The target is AlkB, a bacterial alpha-ketoglutarate-dependent dioxygenase. The site is a mostly helical surface with an adjoining loop, and the binder is a nanobody, numbered sequentially along its chain. All structures and outcomes here come from computed models of the complex, not from measurements.

Target sequence: MASQQDFLFAAEESYPLAMDNADVRYYPQFIADSKAWLPALQQQIQWRQDSIKVYGKQQPIPRLNAWYGDEGIHYAYSGLQLQHHNWCPVLAELRAMLEQKLGLRFNSVLANYYRNGQDSVGWHSDNEKELGPEPIIASLSFGDTRRFSFRSNSQPRSTSHIDLASGSLLLMQGGTQQHWQHQLAKTQQVSVQGRINLTFRRIVASR

Starting nanobody: EVQLVESGGGLVQAGGSLRLSCVASGINYRIPFMAWYRQPPGNERDWVATIYYESTYYADSVKGRFTVSRDNAKNTLYLQMNSLEPEDTATYYCWDVTKDIWGQGTLVTVSS

## Mutant 1

What does Ala35Ile do in the binder's CDR1?

Prediction: It ranks worse. Alanine only grazes target Ala36, and isoleucine leaves no reliable docking model. There may be little room for a branched side chain.

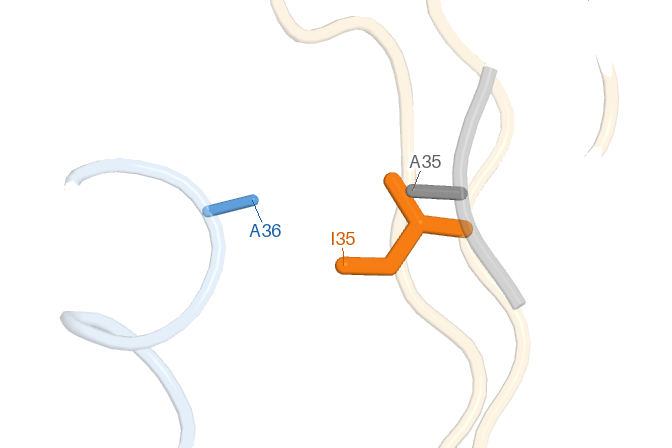
Ala35Ile near target Ala36, with the old side chain gray, the new one orange and target residues blue. Here and below, any dashes link polar atoms that lie close in one sampled model; only those that persist from model to model count as bonds in the text.

## Mutant 2

How does Phe33Trp + Tyr52Lys, spanning CDR1 and CDR2, fare?

Prediction: The modelled interaction gets weaker. Binder Phe33 rests on target Trp37, while binder Tyr52 lies against Gln44, Pro89 and Val90, hydrogen-bonding to the backbone of the last two. The mutant has no dependable placement, and either edit could be responsible.

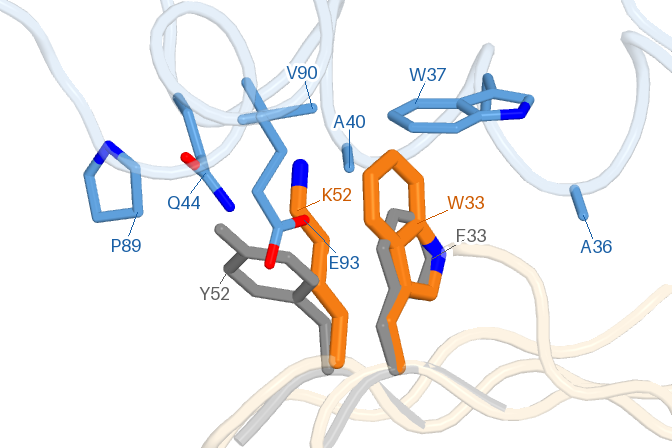
Phe33Trp + Tyr52Lys laid onto the earlier pose, near target Trp37, Gln44, Pro89 and Val90.

## Mutant 3

What follows from Ile101Trp in CDR3?

Prediction: Predicted affinity is lower. The isoleucine has no lasting target contact, yet tryptophan makes the docking uncertain. The contacts do not explain this.

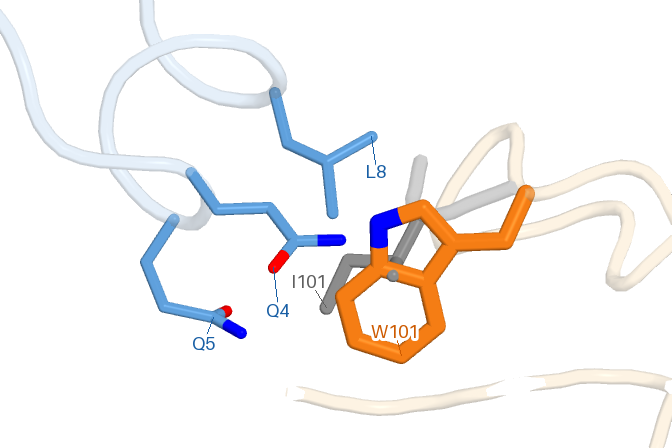
Ile101Trp near target Gln4, Gln5 and Leu8.

## Mutant 4

Does Ser55Ala in CDR2 matter?

Prediction: It ranks better and becomes the running best. Neither side chain touches the target consistently, so the contacts offer no explanation.

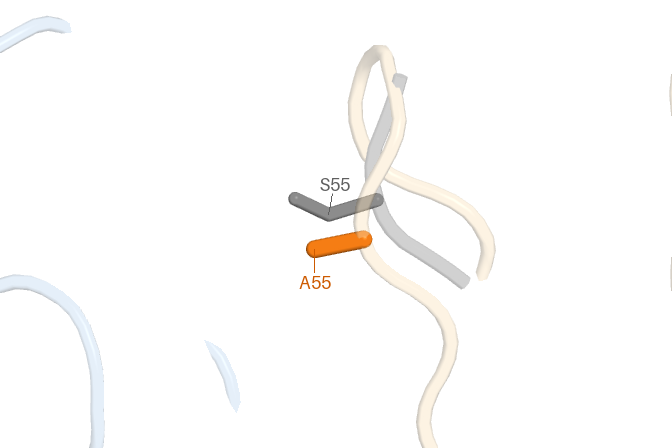
Ser55Ala, with no target residue close enough to draw.

## Mutant 5

What happens with Tyr52Leu + Tyr57Leu in CDR2?

Prediction: Predicted affinity is far lower. In the running best, Tyr52 meets target Gln44 and Pro89 and hydrogen-bonds to Glu93 and the Val90 backbone. Binder Tyr57 covers target Pro39, Ala40 and Gln43. Leucines lack both the flat rings and the hydroxyls, and no convincing arrangement emerges.

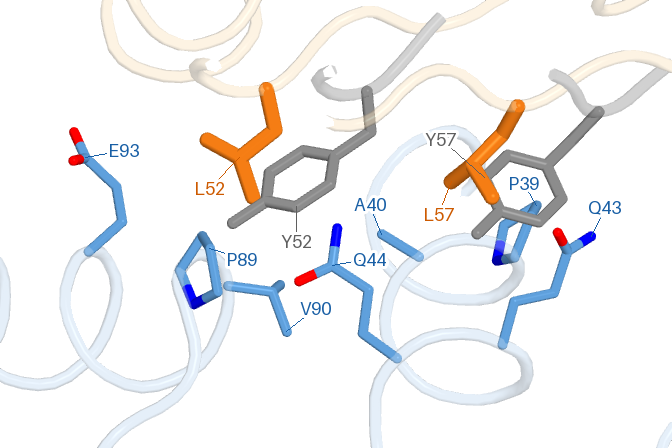
Tyr52Leu + Tyr57Leu near target Pro39, Ala40, Gln43, Pro89 and Glu93.

## Mutant 6

How does Phe33Leu + Tyr57Ser compare?

Prediction: The pair ranks far worse. It removes the binder rings that lie against target Trp37 and against Pro39, Ala40 and Gln43, and the docking becomes unreliable. Smaller side chains probably cover these surfaces poorly, though the edits' effects cannot be separated.

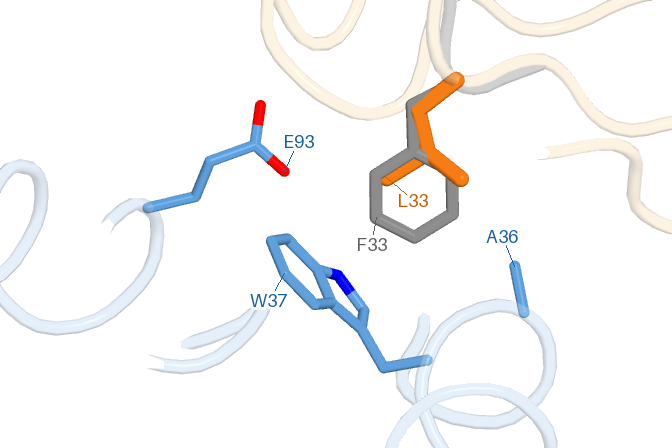
Phe33Leu laid onto the earlier pose, near target Ala36, Trp37 and Glu93.

## Mutant 7

What is the effect of Phe33Val + Thr50His, in CDR1 and CDR2?

Prediction: The modelled interaction gets much weaker, with no settled placement. Valine may fall short of target Trp37, while bulky histidine replaces a threonine that hydrogen-bonds to the backbone of target Ala36. Either could contribute.

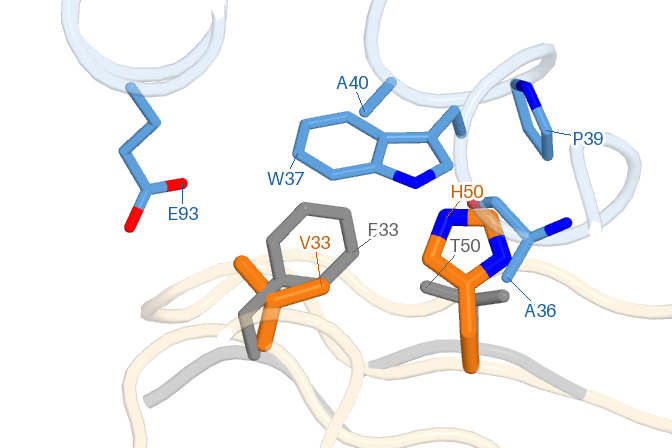
Phe33Val + Thr50His laid onto the earlier pose, near target Ala36 and Trp37.

## Mutant 8

What does Tyr57Leu do alone?

Prediction: It is predicted to be very damaging. Without the tyrosine over target Pro39, Ala40 and Gln43, the model cannot place the binder with confidence. Hydrophobicity alone seems insufficient here, and this edit could account for mutant 5 by itself.

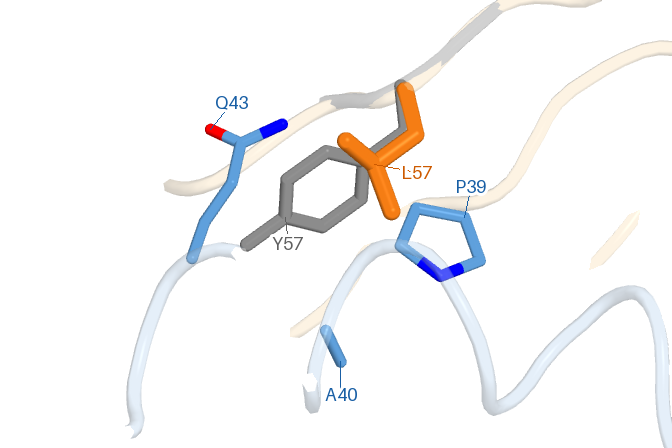
Tyr57Leu laid onto the earlier pose, near target Pro39, Ala40 and Gln43.

## Mutant 9

Where does Tyr57Ser + Val97Phe, in CDR2 and CDR3, rank?

Prediction: It ranks far worse. Serine keeps a hydroxyl but loses the ring over target Pro39, Ala40 and Gln43, while phenylalanine adds bulk where valine touches target Trp37. The docking is uncertain, and since losing Tyr57 may suffice, little can be inferred about Val97Phe.

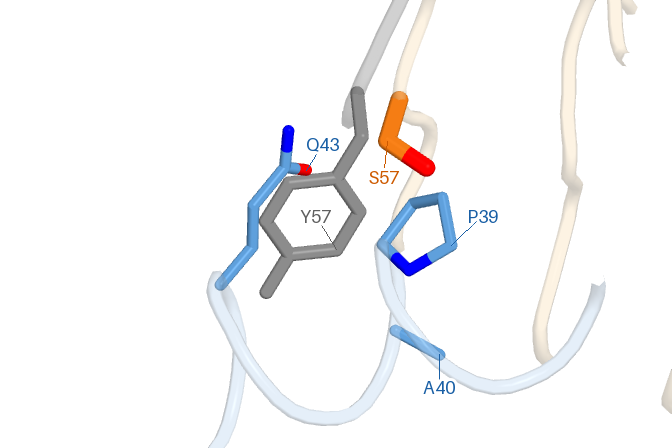
Tyr57Ser near target Pro39, Ala40 and Gln43.

## Mutant 10

How does Thr50Ile fare in CDR2?

Prediction: Predicted affinity is far lower, and no trustworthy docking remains. Isoleucine is branched like threonine, but larger and without a hydroxyl to bond to the backbone of target Ala36. Together with mutant 7, this suggests that a small polar side chain suits the position.

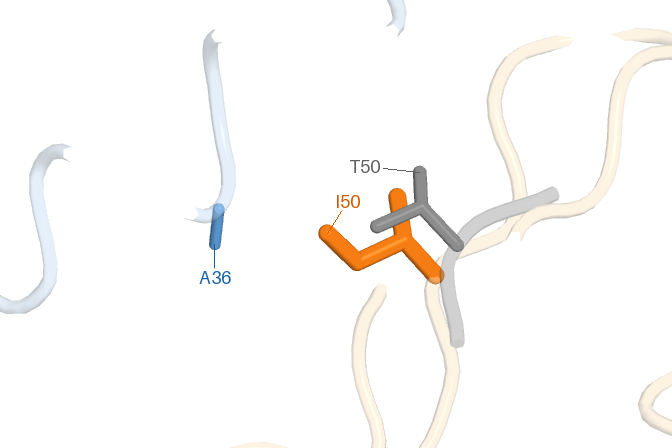
Thr50Ile near target Ala36.

## Mutant 11

What comes of Asp100Glu in CDR3?

Prediction: The modelled interaction gets much stronger, making this the running best. Aspartate only brushes target Ala32. Glutamate nestles against it, hydrogen-bonds to its backbone and forms a salt bridge with target Lys101. The extra methylene probably brings the same charge within reach.

Elsewhere, binder Tyr57 gains a hydrogen bond to target Gln44, binder Thr98 meets target Trp37, and binder Trp95 trades contact with target Ala36 for Ala32.

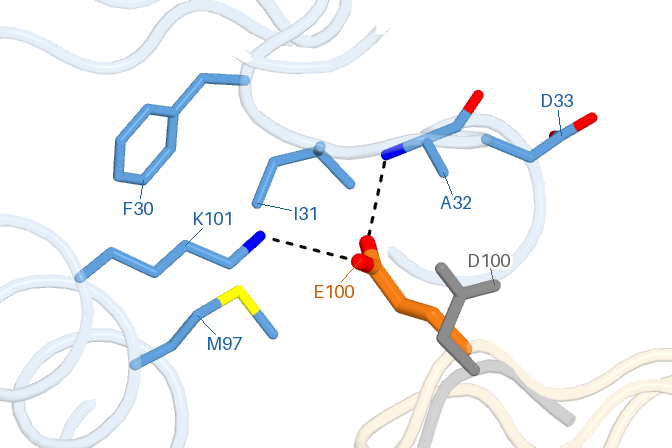
Asp100Glu near target Ala32, Asp33 and Lys101.

## Mutant 12

What does Tyr57Glu + Val97Arg do?

Prediction: The pair is predicted to be very harmful, and the binder docks differently. Tyr57 had engaged target Pro39, Ala40, Gln43 and Gln44, whereas glutamate touches Arg105 and forms a salt bridge with Arg202. Binder Val97 had rested on target Ala36 and Trp37, whereas arginine hydrogen-bonds to Gln173. These new contacts apparently cannot replace the original packing.

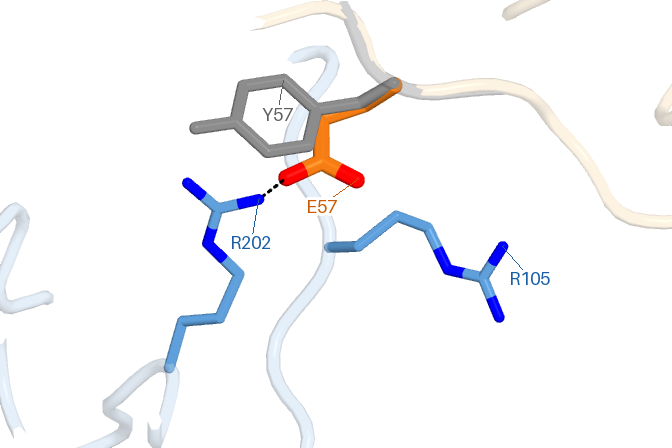
Tyr57Glu near target Arg105 and Arg202, with the old binder laid onto the new pose.

## Mutant 13

How does Trp95Glu in CDR3 compare?

Prediction: It ranks worse. Tryptophan lies against target Ala32 and Asp33, while glutamate keeps only Asp33, placing like charges together. Binder Glu100 also ends up near Asp33 and loses its hold on Ala32. Repulsion and reduced packing are the likely causes.

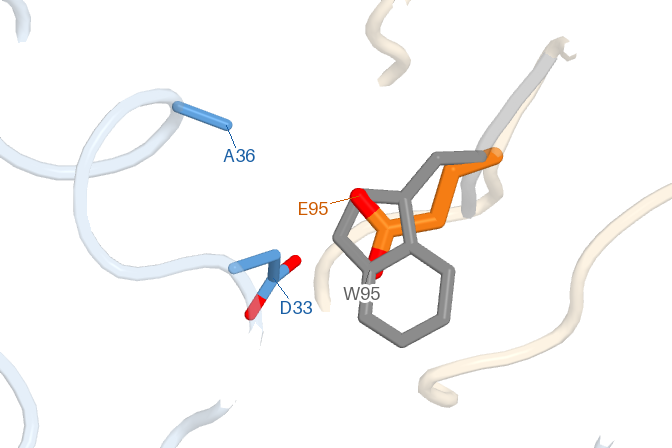
Trp95Glu near target Asp33 and Ala36, with the old binder laid onto the new pose.

## Mutant 14

What happens with Glu100Met?

Prediction: Predicted affinity is far lower, and the placement becomes uncertain. Methionine has similar length but cannot reproduce glutamate's salt bridge to target Lys101, and is a poor hydrogen-bond partner for the Ala32 backbone. With the aspartate comparison, this suggests that both charge and reach matter.

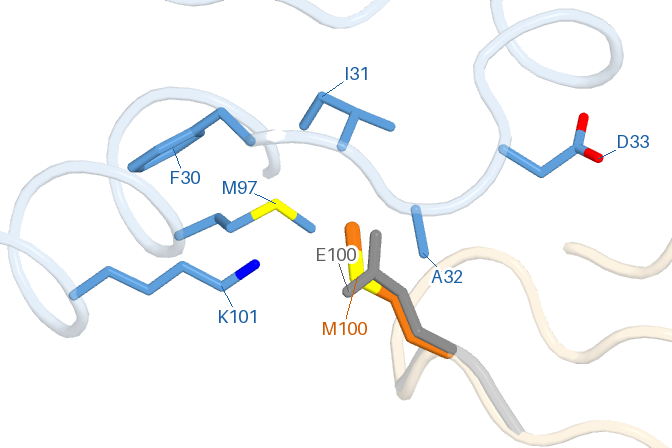
Glu100Met laid onto the earlier pose, near target Ala32 and Lys101.

## Mutant 15

What does Arg30Lys do in CDR1?

Prediction: It is predicted to be tolerated, ranking about the same, and is not carried forward. The charge is conserved, and neither residue makes a steady target contact.

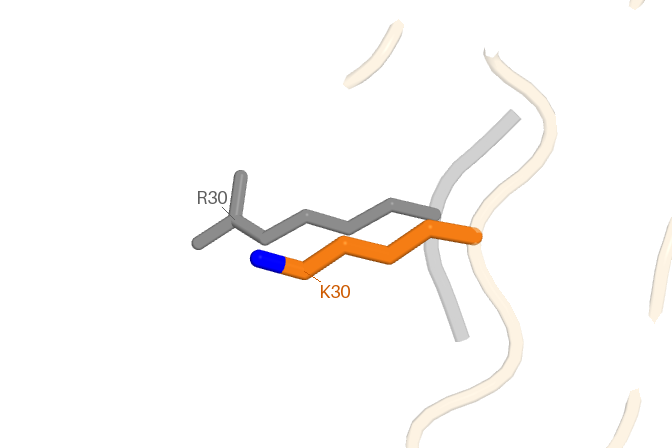
Arg30Lys, with no target residue close enough to draw.

## Mutant 16

How does Asn28Gly + Pro32Arg fare in CDR1?

Prediction: Predicted affinity is higher, and both edits enter the running best. Proline had no stable target contact, but arginine forms a salt bridge with target Glu93. Binder Phe33 gains contact with target Val90, and Tyr52 now rests on target Pro89, moving its backbone hydrogen bond there from Val90. Position 28 stays out of contact. The salt bridge is a plausible cause, but neither edit is tested alone.

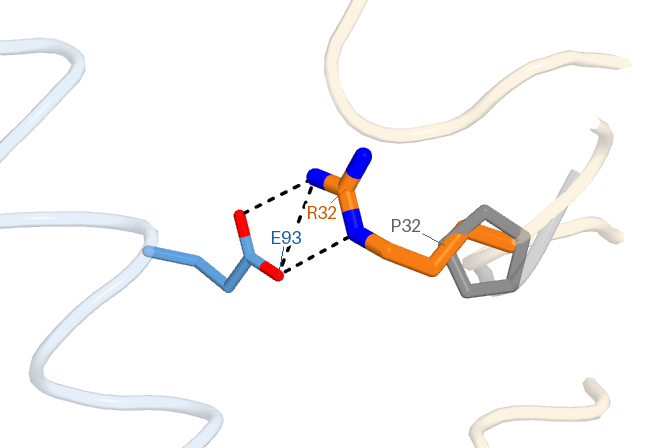
Pro32Arg near target Glu93, with the old binder laid onto the new pose.

## The overall best

Mutant 16, carrying Asn28Gly + Pro32Arg + Ser55Ala + Asp100Glu, ranks far better than the start and has a confidently modelled interface.

Final sequence: EVQLVESGGGLVQAGGSLRLSCVASGIGYRIRFMAWYRQPPGNERDWVATIYYEATYYADSVKGRFTVSRDNAKNTLYLQMNSLEPEDTATYYCWDVTKEIWGQGTLVTVSS

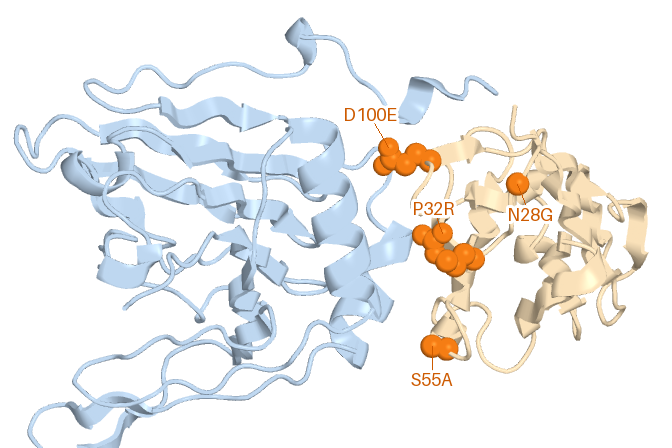
The final complex, with the target pale blue, the binder pale orange and side chains that differ from the start as orange spheres.

## What this target wants

The predictions favor an aromatic core flanked by complementary charges. Single edits support binder Tyr57 over target Pro39, Ala40 and Gln43, Trp95 against target Ala32 and Asp33, and a small polar Thr50 beside the target Ala36 backbone. Binder Phe33 and Val97 on target Trp37, and Tyr52 near target Pro89 and Glu93, look worth keeping but are changed only in pairs. The framework's Tyr37 and Trp47 also make contact and remain untested.

At the edges, the models prefer a long acidic side chain at binder position 100, reaching target Lys101, and, less certainly, arginine at position 32, facing target Glu93. They also favor alanine at binder position 55, for unclear reasons. They disfavor losing the Tyr57 ring, placing an acid beside target Asp33, removing the charge at position 100, and adding bulk at binder positions 35, 50 or 101.